# Nanobody recognition of a sigma-70 region 2 domain

The target is an RNA polymerase sigma-70 region 2 domain-containing protein from the FCB group, possibly one domain of a longer chain.

Target sequence: MPIMELISFARSGDQEAFTSLMRSHEGGIQSFCRRFTKKPDDAEDLVLETFVEAYLKLNQLRNSEAIAHWLRSIARNLCRSWYRKQRMGSPSFSSDP

Starting nanobody, numbered sequentially along the chain: QVQLVESGGGLVQAGGSLRLSCAASGYIDLAGVIGWFRQAPGKEREGVAAMFGILDRPLYADSVKGRFTISRDKGKNTVYLQMDSLKPEDTATYYCAAGLFRGRRVNWDQWGQGTQVTVSS

Backbone model:
């Protein structure tokens, strides 16, 4: 499927289209996040957080051709925040608000 | 708002298997997480496994890694916990929970009624 159609479907709420879009960028974002982390599990958490932020902010992407750069920008901000704060916690099993 | 219904609990001998189901009666967002918690009498409730909507990424507590497998059906309205190589220590009430992943946390604000799992020696 062409990337432009995939982005269009994702913006309209098609979750399978969004998942496909993120899978196509996962390797690049993972490689980027690994530059900032000591453990692979920390990089995986940052990739997950990047894609959640992208999902929530997809309406802010104005140029569909810039999606790879936009995703990296989100990841960069999250990785820098993670590095500065020395990881605040895993996205795992805390039930504490 | 989603409602969660657990099923599949029961009595099993150590080394046996059970499969728990969590049926969701609402829409689960990609930022959503469905997970399993358990609580034994007199103990704190603890996380067991979770499934993130983004990329269907699973997470497991160290105590169950390699023995339990979380999965989701094709419609993504039902999450399963396959529990193999069960031990008496796994005896607990198992709860399905759901929440949204934001700010590196899951806000677990929806909970099922629980299903009892008892593992006899």

Every structure described here, and every verdict on whether a change helped or hurt binding, was computed; no experiment has confirmed any of them.

## The CDR1 loop and its neighbors in CDR3

Trial 1 was D29N, in CDR1, the first binding loop. With D29N, the binder was expected to bind just as tightly as the starting design, which remained the incumbent. The binder's Asp29 had packed on the target's Tyr55 and hydrogen-bonded to it; Asn29 kept the packing but lost the bond. Elsewhere, the binder's Arg104 exchanged a salt bridge with the target's Glu49 for a backbone hydrogen bond to it. The negative charge at position 29 probably contributed little.

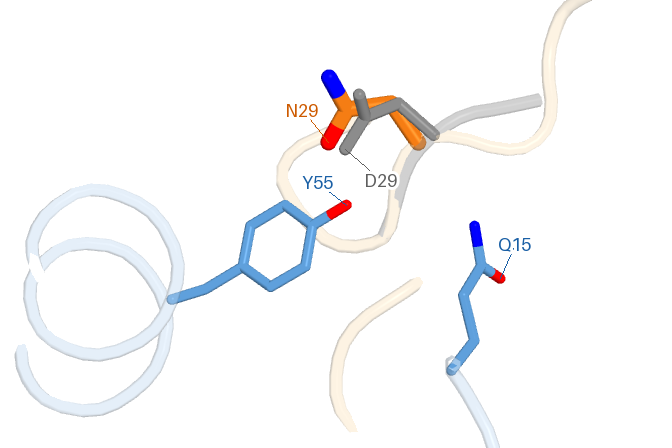
D29N in close-up, with the old side chain in gray, the new one in orange, and the target's Gln15 and Tyr55 in blue. In every panel, a dashed line is a polar contact in that particular model; a bond that most other predictions lack is treated as absent in the text.

Trial 2 was R105K, in CDR3, the third loop. In terms of binding the target, R105K presumably made the binder on par with the incumbent, which stayed in place. Arg105 had only grazed the target's Ser94 and Asp96, and Lys105 made no lasting contact at all. Both side chains are positively charged, and with so little contact at stake, the swap plausibly had little to disturb.

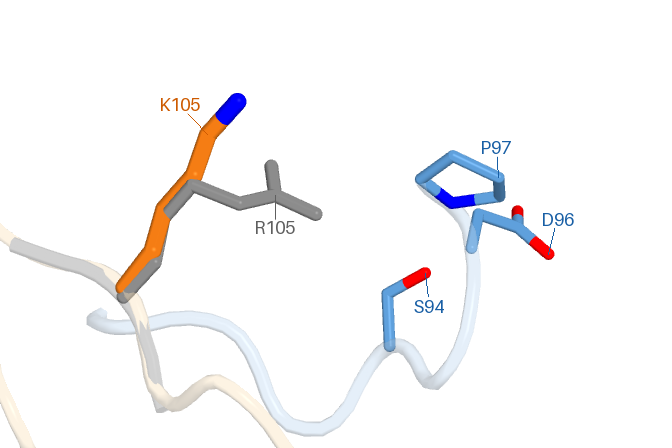
R105K in close-up, with the target's Ser94, Asp96 and Pro97.

Trial 3 was L30N/R102K, one change in CDR1 and one in CDR3. The predicted affinity conferred by L30N/R102K trailed that of the incumbent, so neither change was kept. Leu30 had packed on the target's Gln15, Phe18 and Tyr55, and Arg102 on its Leu56. The variant could not be modelled reliably, so its own contacts are unknown. Polar Asn is a likely poor match for the aromatic surface that Leu30 covered, but the pair does not show which change did the harm.

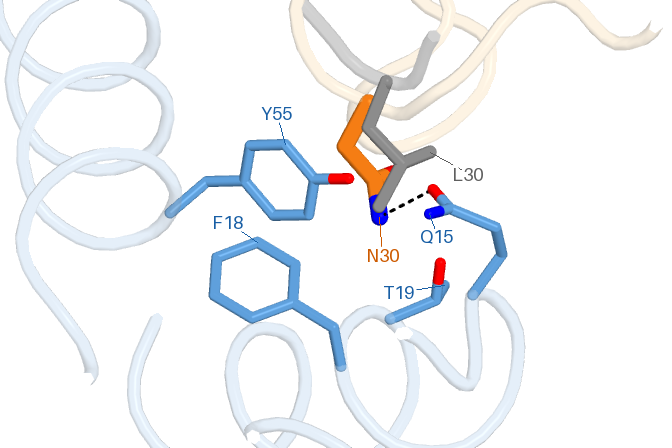
L30N in close-up, with the target's Gln15, Phe18, Thr19 and Tyr55.

Trial 4 was D29S/P58T, pairing CDR1 with CDR2, the second loop. Predicted binding with D29S/P58T held level, and the incumbent was retained. Ser29 made only slight contact with the target's Gln15 and Tyr55, without Asp29's hydrogen bond, while the binder's Tyr27 gained a hydrogen bond to Tyr55. Position 58 had no steady contact with the target before or after. As with Asn29, the bond made by Asp29 seems to have been dispensable.

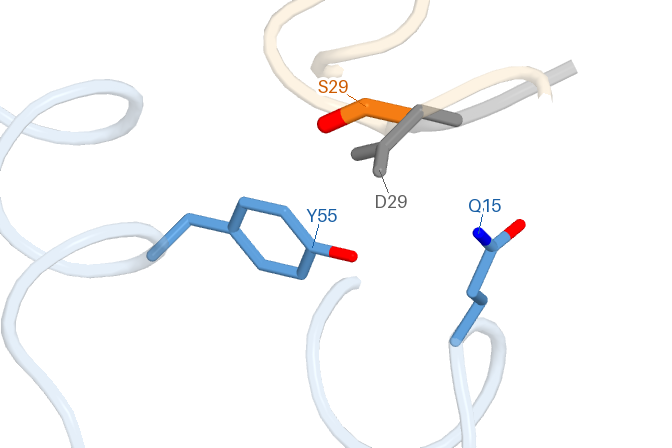
D29S in close-up, with the target's Gln15 and Tyr55.

Trial 5 was L30E, alone. L30E — predicted call: worse. The incumbent stood. Leu30's packing on the target's Gln15, Phe18 and Tyr55 was again what was at stake, and again the variant gave no model firm enough to read new contacts from. Glu brings a negative charge to a spot where a nonpolar side chain had met two aromatic rings, a plausible reason for the loss. Here nothing else had changed, so the predicted penalty belongs to position 30.

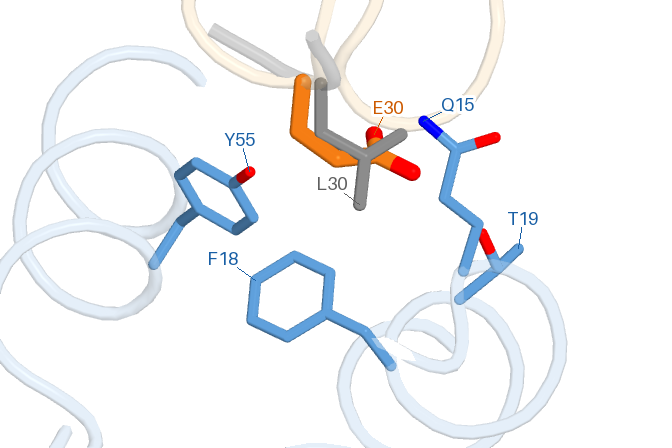
L30E in close-up, with the target's Gln15, Phe18, Thr19 and Tyr55.

Trial 6 was L30P/L55F, in CDR1 and CDR2. With L30P/L55F, the binder was expected to bind just as tightly, and the incumbent was unchanged. Pro30 packed on the same Gln15, Phe18 and Tyr55 of the target as Leu30 had. Phe55 kept Leu55's packing on Arg23, Glu26 and Phe51 and added Thr19 and Met22, though Asp29 lost its hydrogen bond to Tyr55. Both new residues are nonpolar, which may be why the surface tolerated them; the larger ring's extra contacts brought no predicted gain.

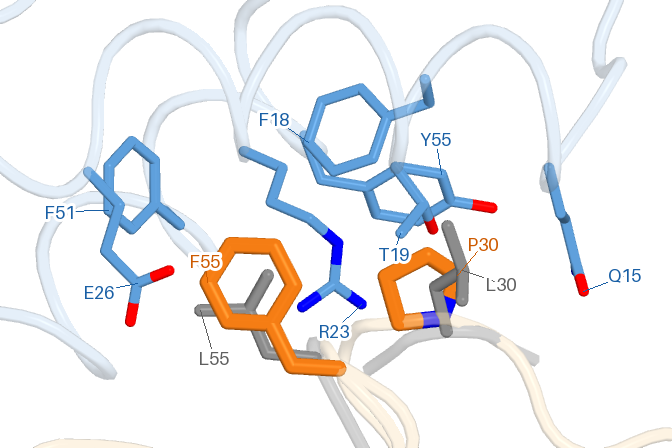
L30P and L55F in close-up, with the target's Gln15, Phe18, Thr19, Arg23, Glu26, Phe51 and Tyr55.

## The far end of CDR2 and the tip of CDR3

Trial 7 was D29S/L59W, in CDR1 and late in CDR2. In terms of binding the target, D29S/L59W presumably made the binder superior to the incumbent, and both changes were carried forward. Leu59 had made only slight contact with the target's Pro91 and Phe93; Trp59 packed on Phe93. Tyr27 again gained a hydrogen bond to Tyr55, while Arg104 lost its salt bridge with Glu49. The large aromatic Trp probably suited Phe93. Since D29S had made no difference beside P58T, Trp59 is the likelier source of the gain, but it was not tested alone.

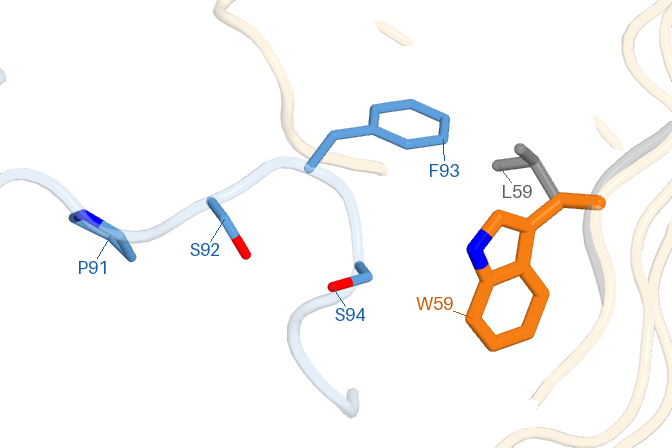
L59W in close-up, with the target's Pro91, Ser92, Phe93 and Ser94.

Trial 8 was G53L/G103R, in CDR2 and CDR3. The predicted affinity conferred by G53L/G103R exceeded that of the incumbent, and the new design took its place. Position 53 had no steady contact with the target as either Gly or Leu. Gly103 had scarcely met the target's Glu49, whereas Arg103 formed a hydrogen bond to it through its backbone. Leu55 gained packing on Leu48, and Phe101 lost packing on Val52. A positive charge near acidic Glu49 may have helped, though the pair leaves the credit undivided.

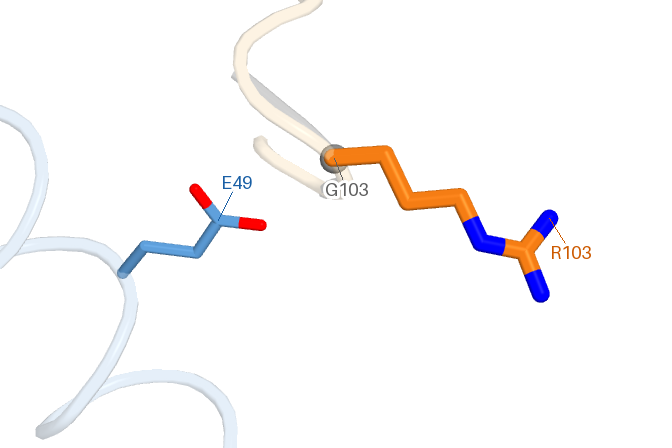
G103R in close-up, with the target's Glu49.

## CDR2 and CDR3 over the target's helices

Trial 9 was F52L/I54Y, both in CDR2. Predicted binding with F52L/I54Y worsened by a large margin, and the incumbent stayed. Phe52 had packed on the target's Leu48 and Phe93, and Ile54 on its Phe18, Phe51, Val52 and Tyr55. No dependable model of the variant emerged. Tyr is bulkier than Ile and carries a polar hydroxyl, so it may have fitted poorly among those nonpolar and aromatic neighbors, but the share owed to F52L is unknown.

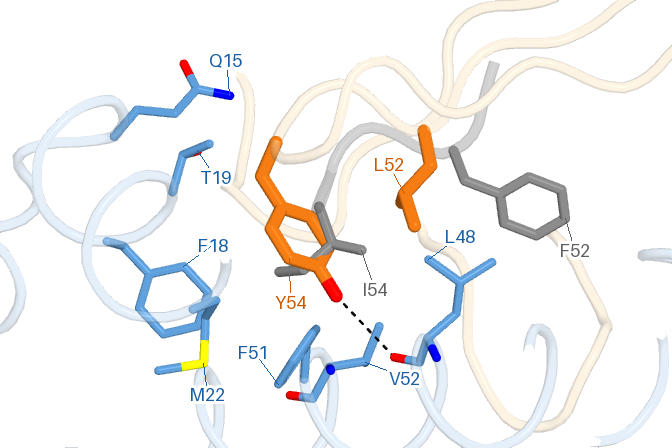
F52L and I54Y in close-up, with the target's Gln15, Phe18, Thr19, Met22, Leu48, Phe51 and Val52.

Trial 10 was R57S/F101E, in CDR2 and CDR3. R57S/F101E — predicted call: far worse. The incumbent was kept. Arg57 had formed a salt bridge with the target's Asp45 and packed on Glu44 and Leu48; Phe101 had packed on Leu48, Glu49 and Phe93. The variant's placement was too uncertain to interpret. Together the changes removed a positive charge and added a negative one beside an acidic part of the target, a likely source of repulsion, though their separate costs cannot be told apart.

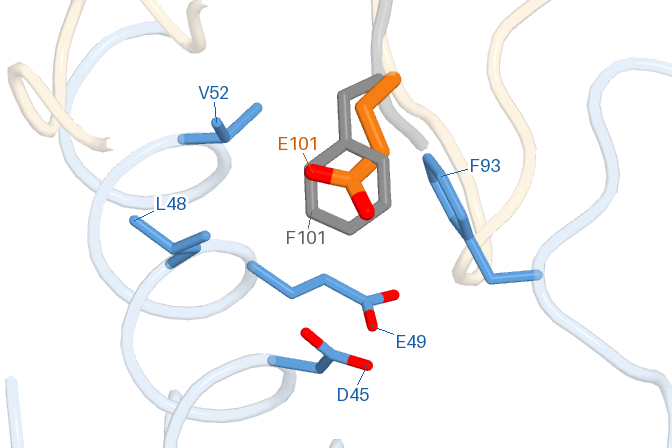
F101E in close-up, laid onto the earlier design's pose, with the target's Asp45, Leu48, Glu49, Val52 and Phe93.

Trial 11 was L30D/F101Y, in CDR1 and CDR3. With L30D/F101Y, the binder was expected to bind much less tightly, so the incumbent did not change. Asp30 hydrogen-bonded to the target's Gln15 but gave up Leu30's packing on Phe18. Tyr101 gained a hydrogen bond to Glu49 and packing on Val52, but lost Phe93. Arg104 also lost a salt bridge with Asp45, and Leu55 its packing on Leu48. A charged residue at position 30 again looks like a poor match for nonpolar surroundings; what Tyr101 did by itself remains open.

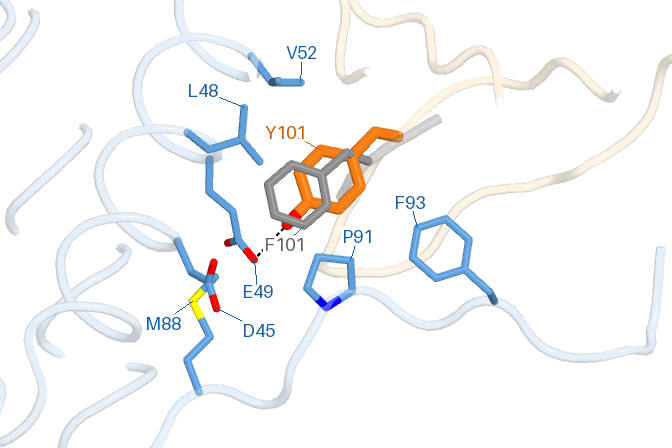
F101Y in close-up, with the target's Asp45, Leu48, Glu49, Val52, Met88, Pro91 and Phe93.

Trial 12 was L30N/I54G, in CDR1 and CDR2. In terms of binding the target, L30N/I54G presumably made the binder far inferior to the incumbent, which was retained. Leu30 had packed on the target's Gln15, Phe18 and Tyr55, and Ile54 on Phe18, Phe51, Val52 and Tyr55. The variant's pose could not be trusted. Gly has no side chain with which to replace Ile54's nonpolar packing, which may account for part of the loss, with Asn30 possibly adding to it.

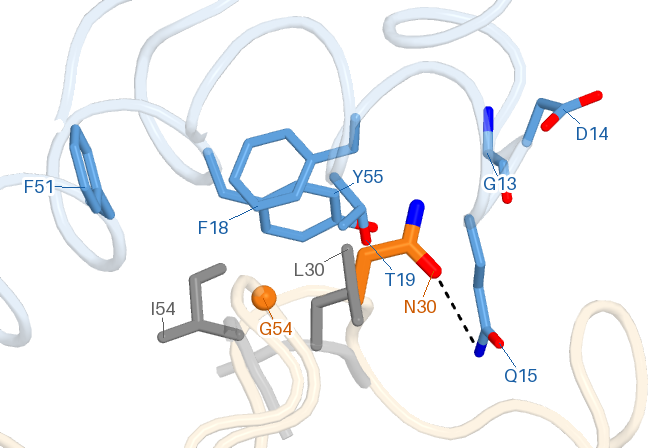
L30N and I54G in close-up, with the target's Gly13, Asp14, Gln15, Phe18, Thr19, Phe51 and Tyr55.

Trial 13 was P58T/W59L, neighbors in CDR2. The predicted affinity conferred by P58T/W59L trailed that of the incumbent, and Pro58 and Trp59 stayed. The contacts do not explain this. In the model used for this comparison, Trp59 had no steady contact with the target, Leu59 grazed Phe93, and the side chain of Trp108 even gained a hydrogen bond to the backbone of Ser94. Position 58 touched nothing steadily in either version.

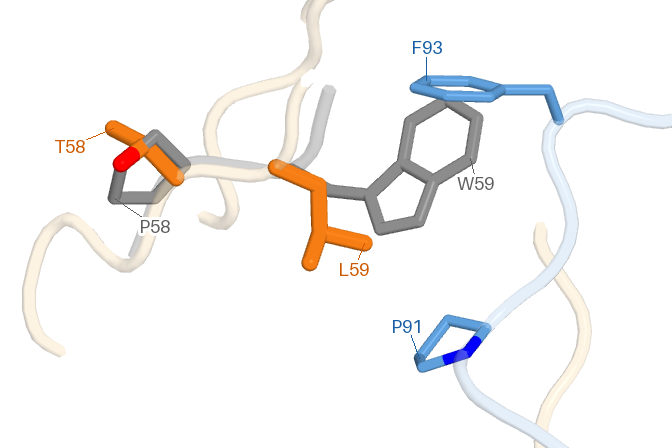
P58T and W59L in close-up, with the target's Pro91 and Phe93.

Trial 14 was L55I, alone in CDR2. Predicted binding with L55I improved, and Ile55 joined the incumbent. Ile55 kept everything Leu55 had: a backbone hydrogen bond to the target's Arg23, and packing on Arg23, Leu48 and Phe51. Next to it, Ile54 gained a backbone hydrogen bond to Thr19, while Ile28 lost one to Gln15 and Arg57 lost its salt bridge with Asp45. The gain belongs to this change, but such mixed contacts do not make its cause clear.

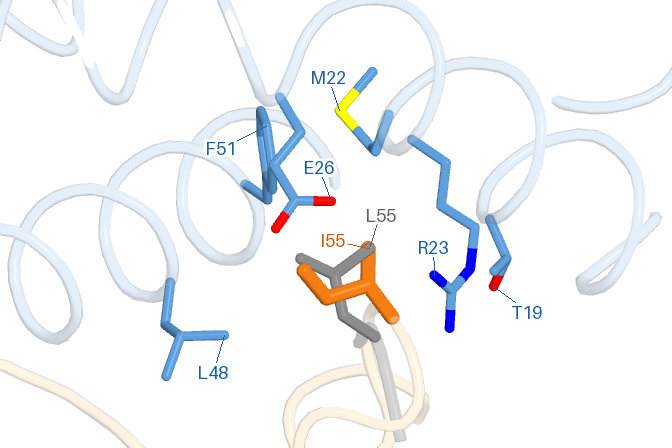
L55I in close-up, with the target's Thr19, Met22, Arg23, Glu26, Leu48 and Phe51.

Trial 15 was A50R/I54Y, both in CDR2. A50R/I54Y — predicted call: far worse. The incumbent held its place. Ala50 had packed on the target's Phe93, but Arg50 found no steady contact. Tyr54 hydrogen-bonded to Glu26 and packed on Arg23, Glu26, Leu48 and Phe51, losing Ile54's contacts with Phe18, Val52 and Tyr55. The whole pose shifted, and Leu30 lost Phe18 and Tyr55 as well. Larger side chains at both positions may have forced that shift; the pair does not say which mattered more.

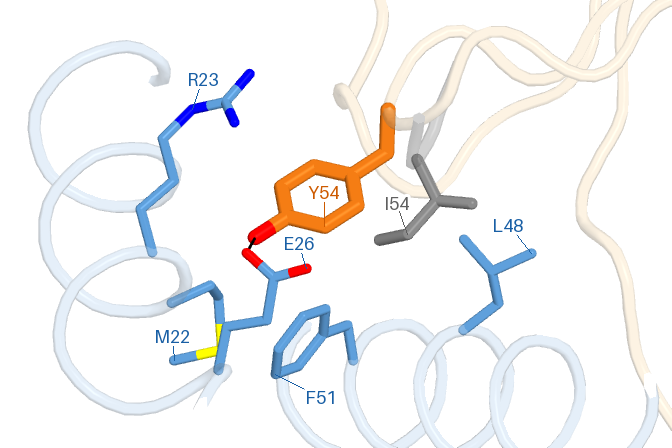
I54Y in close-up, with the old binder laid onto the new pose and the target's Met22, Arg23, Glu26, Leu48 and Phe51.

## The outer contacts of CDR1, CDR2 and CDR3

Trial 16 was W59I/R102V, in CDR2 and CDR3. With W59I/R102V, the binder was expected to bind less tightly, and the incumbent remained. Trp59 had packed on the target's Phe93 and Pro97; Ile59 kept only Phe93. Arg102 had formed a salt bridge with Glu53 and packed on Leu56, and Val102 made no steady contact. Arg103 also lost its backbone hydrogen bond to Glu49. Neutral Val cannot pair with acidic Glu53, a likely part of the cost, though the smaller residue at 59 may share it.

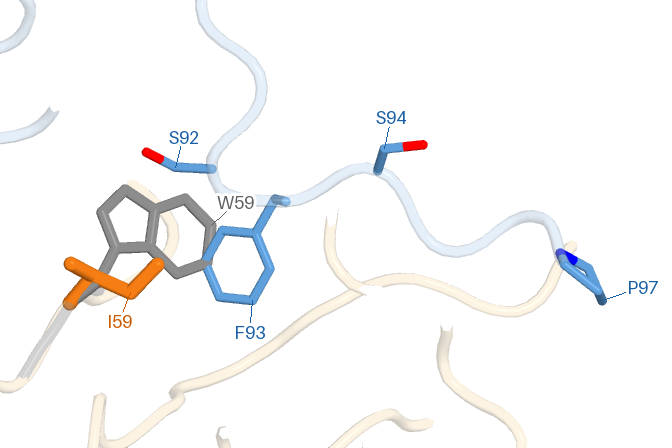
W59I in close-up, with the target's Ser92, Phe93, Ser94 and Pro97.

Trial 17 was L30I/A31N, neighbors in CDR1. In terms of binding the target, L30I/A31N presumably made the binder far inferior to the incumbent, which was not replaced. Ile30 packed on Gln15, Phe18 and Tyr55 just as Leu30 had. Asn31 packed on the target's Val52, which Ala31 had scarcely met. Farther away, Arg57 lost a salt bridge with Glu44 and Arg102 one with Glu53. Polar Asn against nonpolar Val52 is a possible cause, but the two changes were not separated.

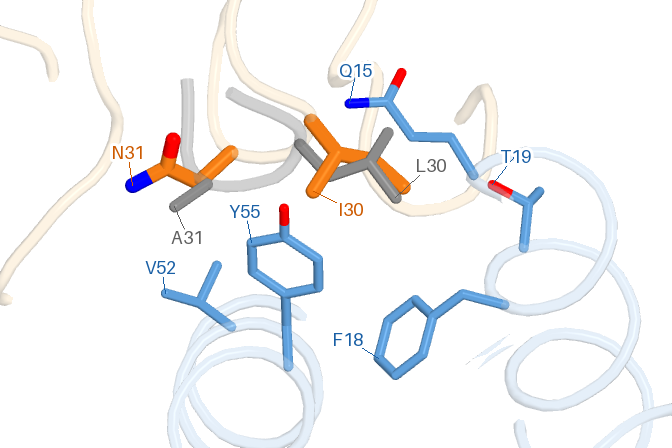
L30I and A31N in close-up, with the target's Gln15, Phe18, Thr19, Val52 and Tyr55.

Trial 18 was F101D, alone in CDR3. The predicted affinity conferred by F101D trailed that of the incumbent, and Phe101 was kept. Phe101 had packed on the target's Leu48 and Glu49; Asp101 instead sat near Glu49 with the same negative charge. Ile28 gained a backbone hydrogen bond to Gln15, and Arg104 gained packing on Glu49, evidently without making up the difference. Repulsion between the two acids, along with the lost aromatic packing, is the likely reason.

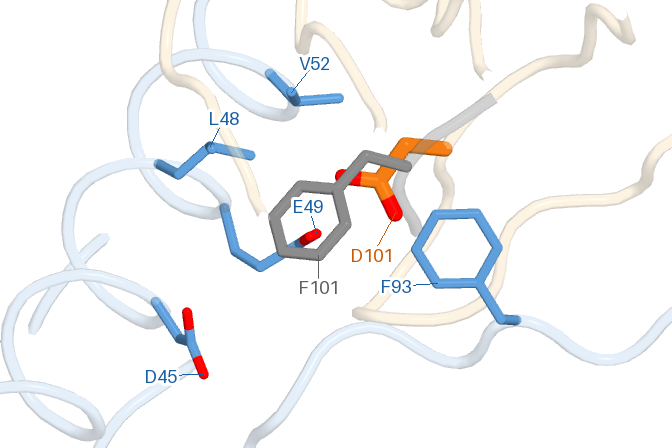
F101D in close-up, with the target's Asp45, Leu48, Glu49, Val52 and Phe93.

## The best design and what this target wants

The best design overall was the one reached in trial 14, carrying D29S, G53L, L55I, L59W and G103R. It was predicted to bind far better than the starting nanobody, with moderate confidence in its modelled interface.

Best design: QVQLVESGGGLVQAGGSLRLSCAASGYISLAGVIGWFRQAPGKEREGVAAMFLIIDRPWYADSVKGRFTISRDKGKNTVYLQMDSLKPEDTATYYCAAGLFRRRRVNWDQWGQGTQVTVSS

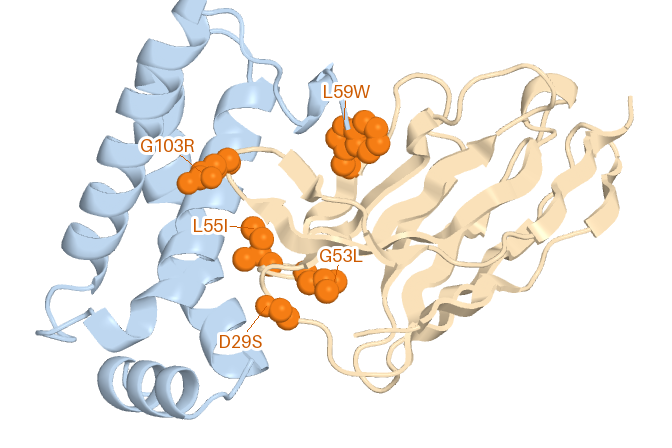
The whole final complex, with the target in pale blue, the binder in pale orange, and the side chains that differ from the start as orange spheres.

The predictions favor a nonpolar core on the binder. Leu30 covers the target's Gln15, Phe18 and Tyr55, and Ile54 reaches Phe18, Phe51, Val52 and Tyr55. At position 30, Glu was unfavorable by itself, and Asn and Asp appeared only in losing pairs. Pro was tolerated beside L55F, while Ile lost beside A31N, so a nonpolar residue seems necessary there but not always sufficient. At position 54, Tyr and Gly appeared only in pairs that fared far worse, which favors keeping Ile. At position 55, Ile was preferred to Leu in a clean comparison.

Aromatic residues suit the stretch around Leu48 and Phe93. Phe101 is best kept: Asp was worse alone, and Glu and Tyr each belonged to a much weaker pair. Phe52 probably belongs here too, though it was tested only beside I54Y. Trp59 is favored over Leu and Ile, always with a second change present, and one comparison showed no contact to explain it.

The target's acidic residues, Glu26, Glu44, Glu49 and Glu53, favor positive charge on the binder. Arg57 and Arg102 form salt bridges there, and every pair that replaced either one lost. Arg103 arrived in a winning pair. Negative charge facing Glu49 is best avoided.

Some positions look forgiving. Position 29 accepted Asn or Ser, and Arg105 could become Lys, with no predicted loss. Small Ala50 and Ala31 are safer left alone, since the pairs that enlarged them fared far worse, though neither was tested by itself.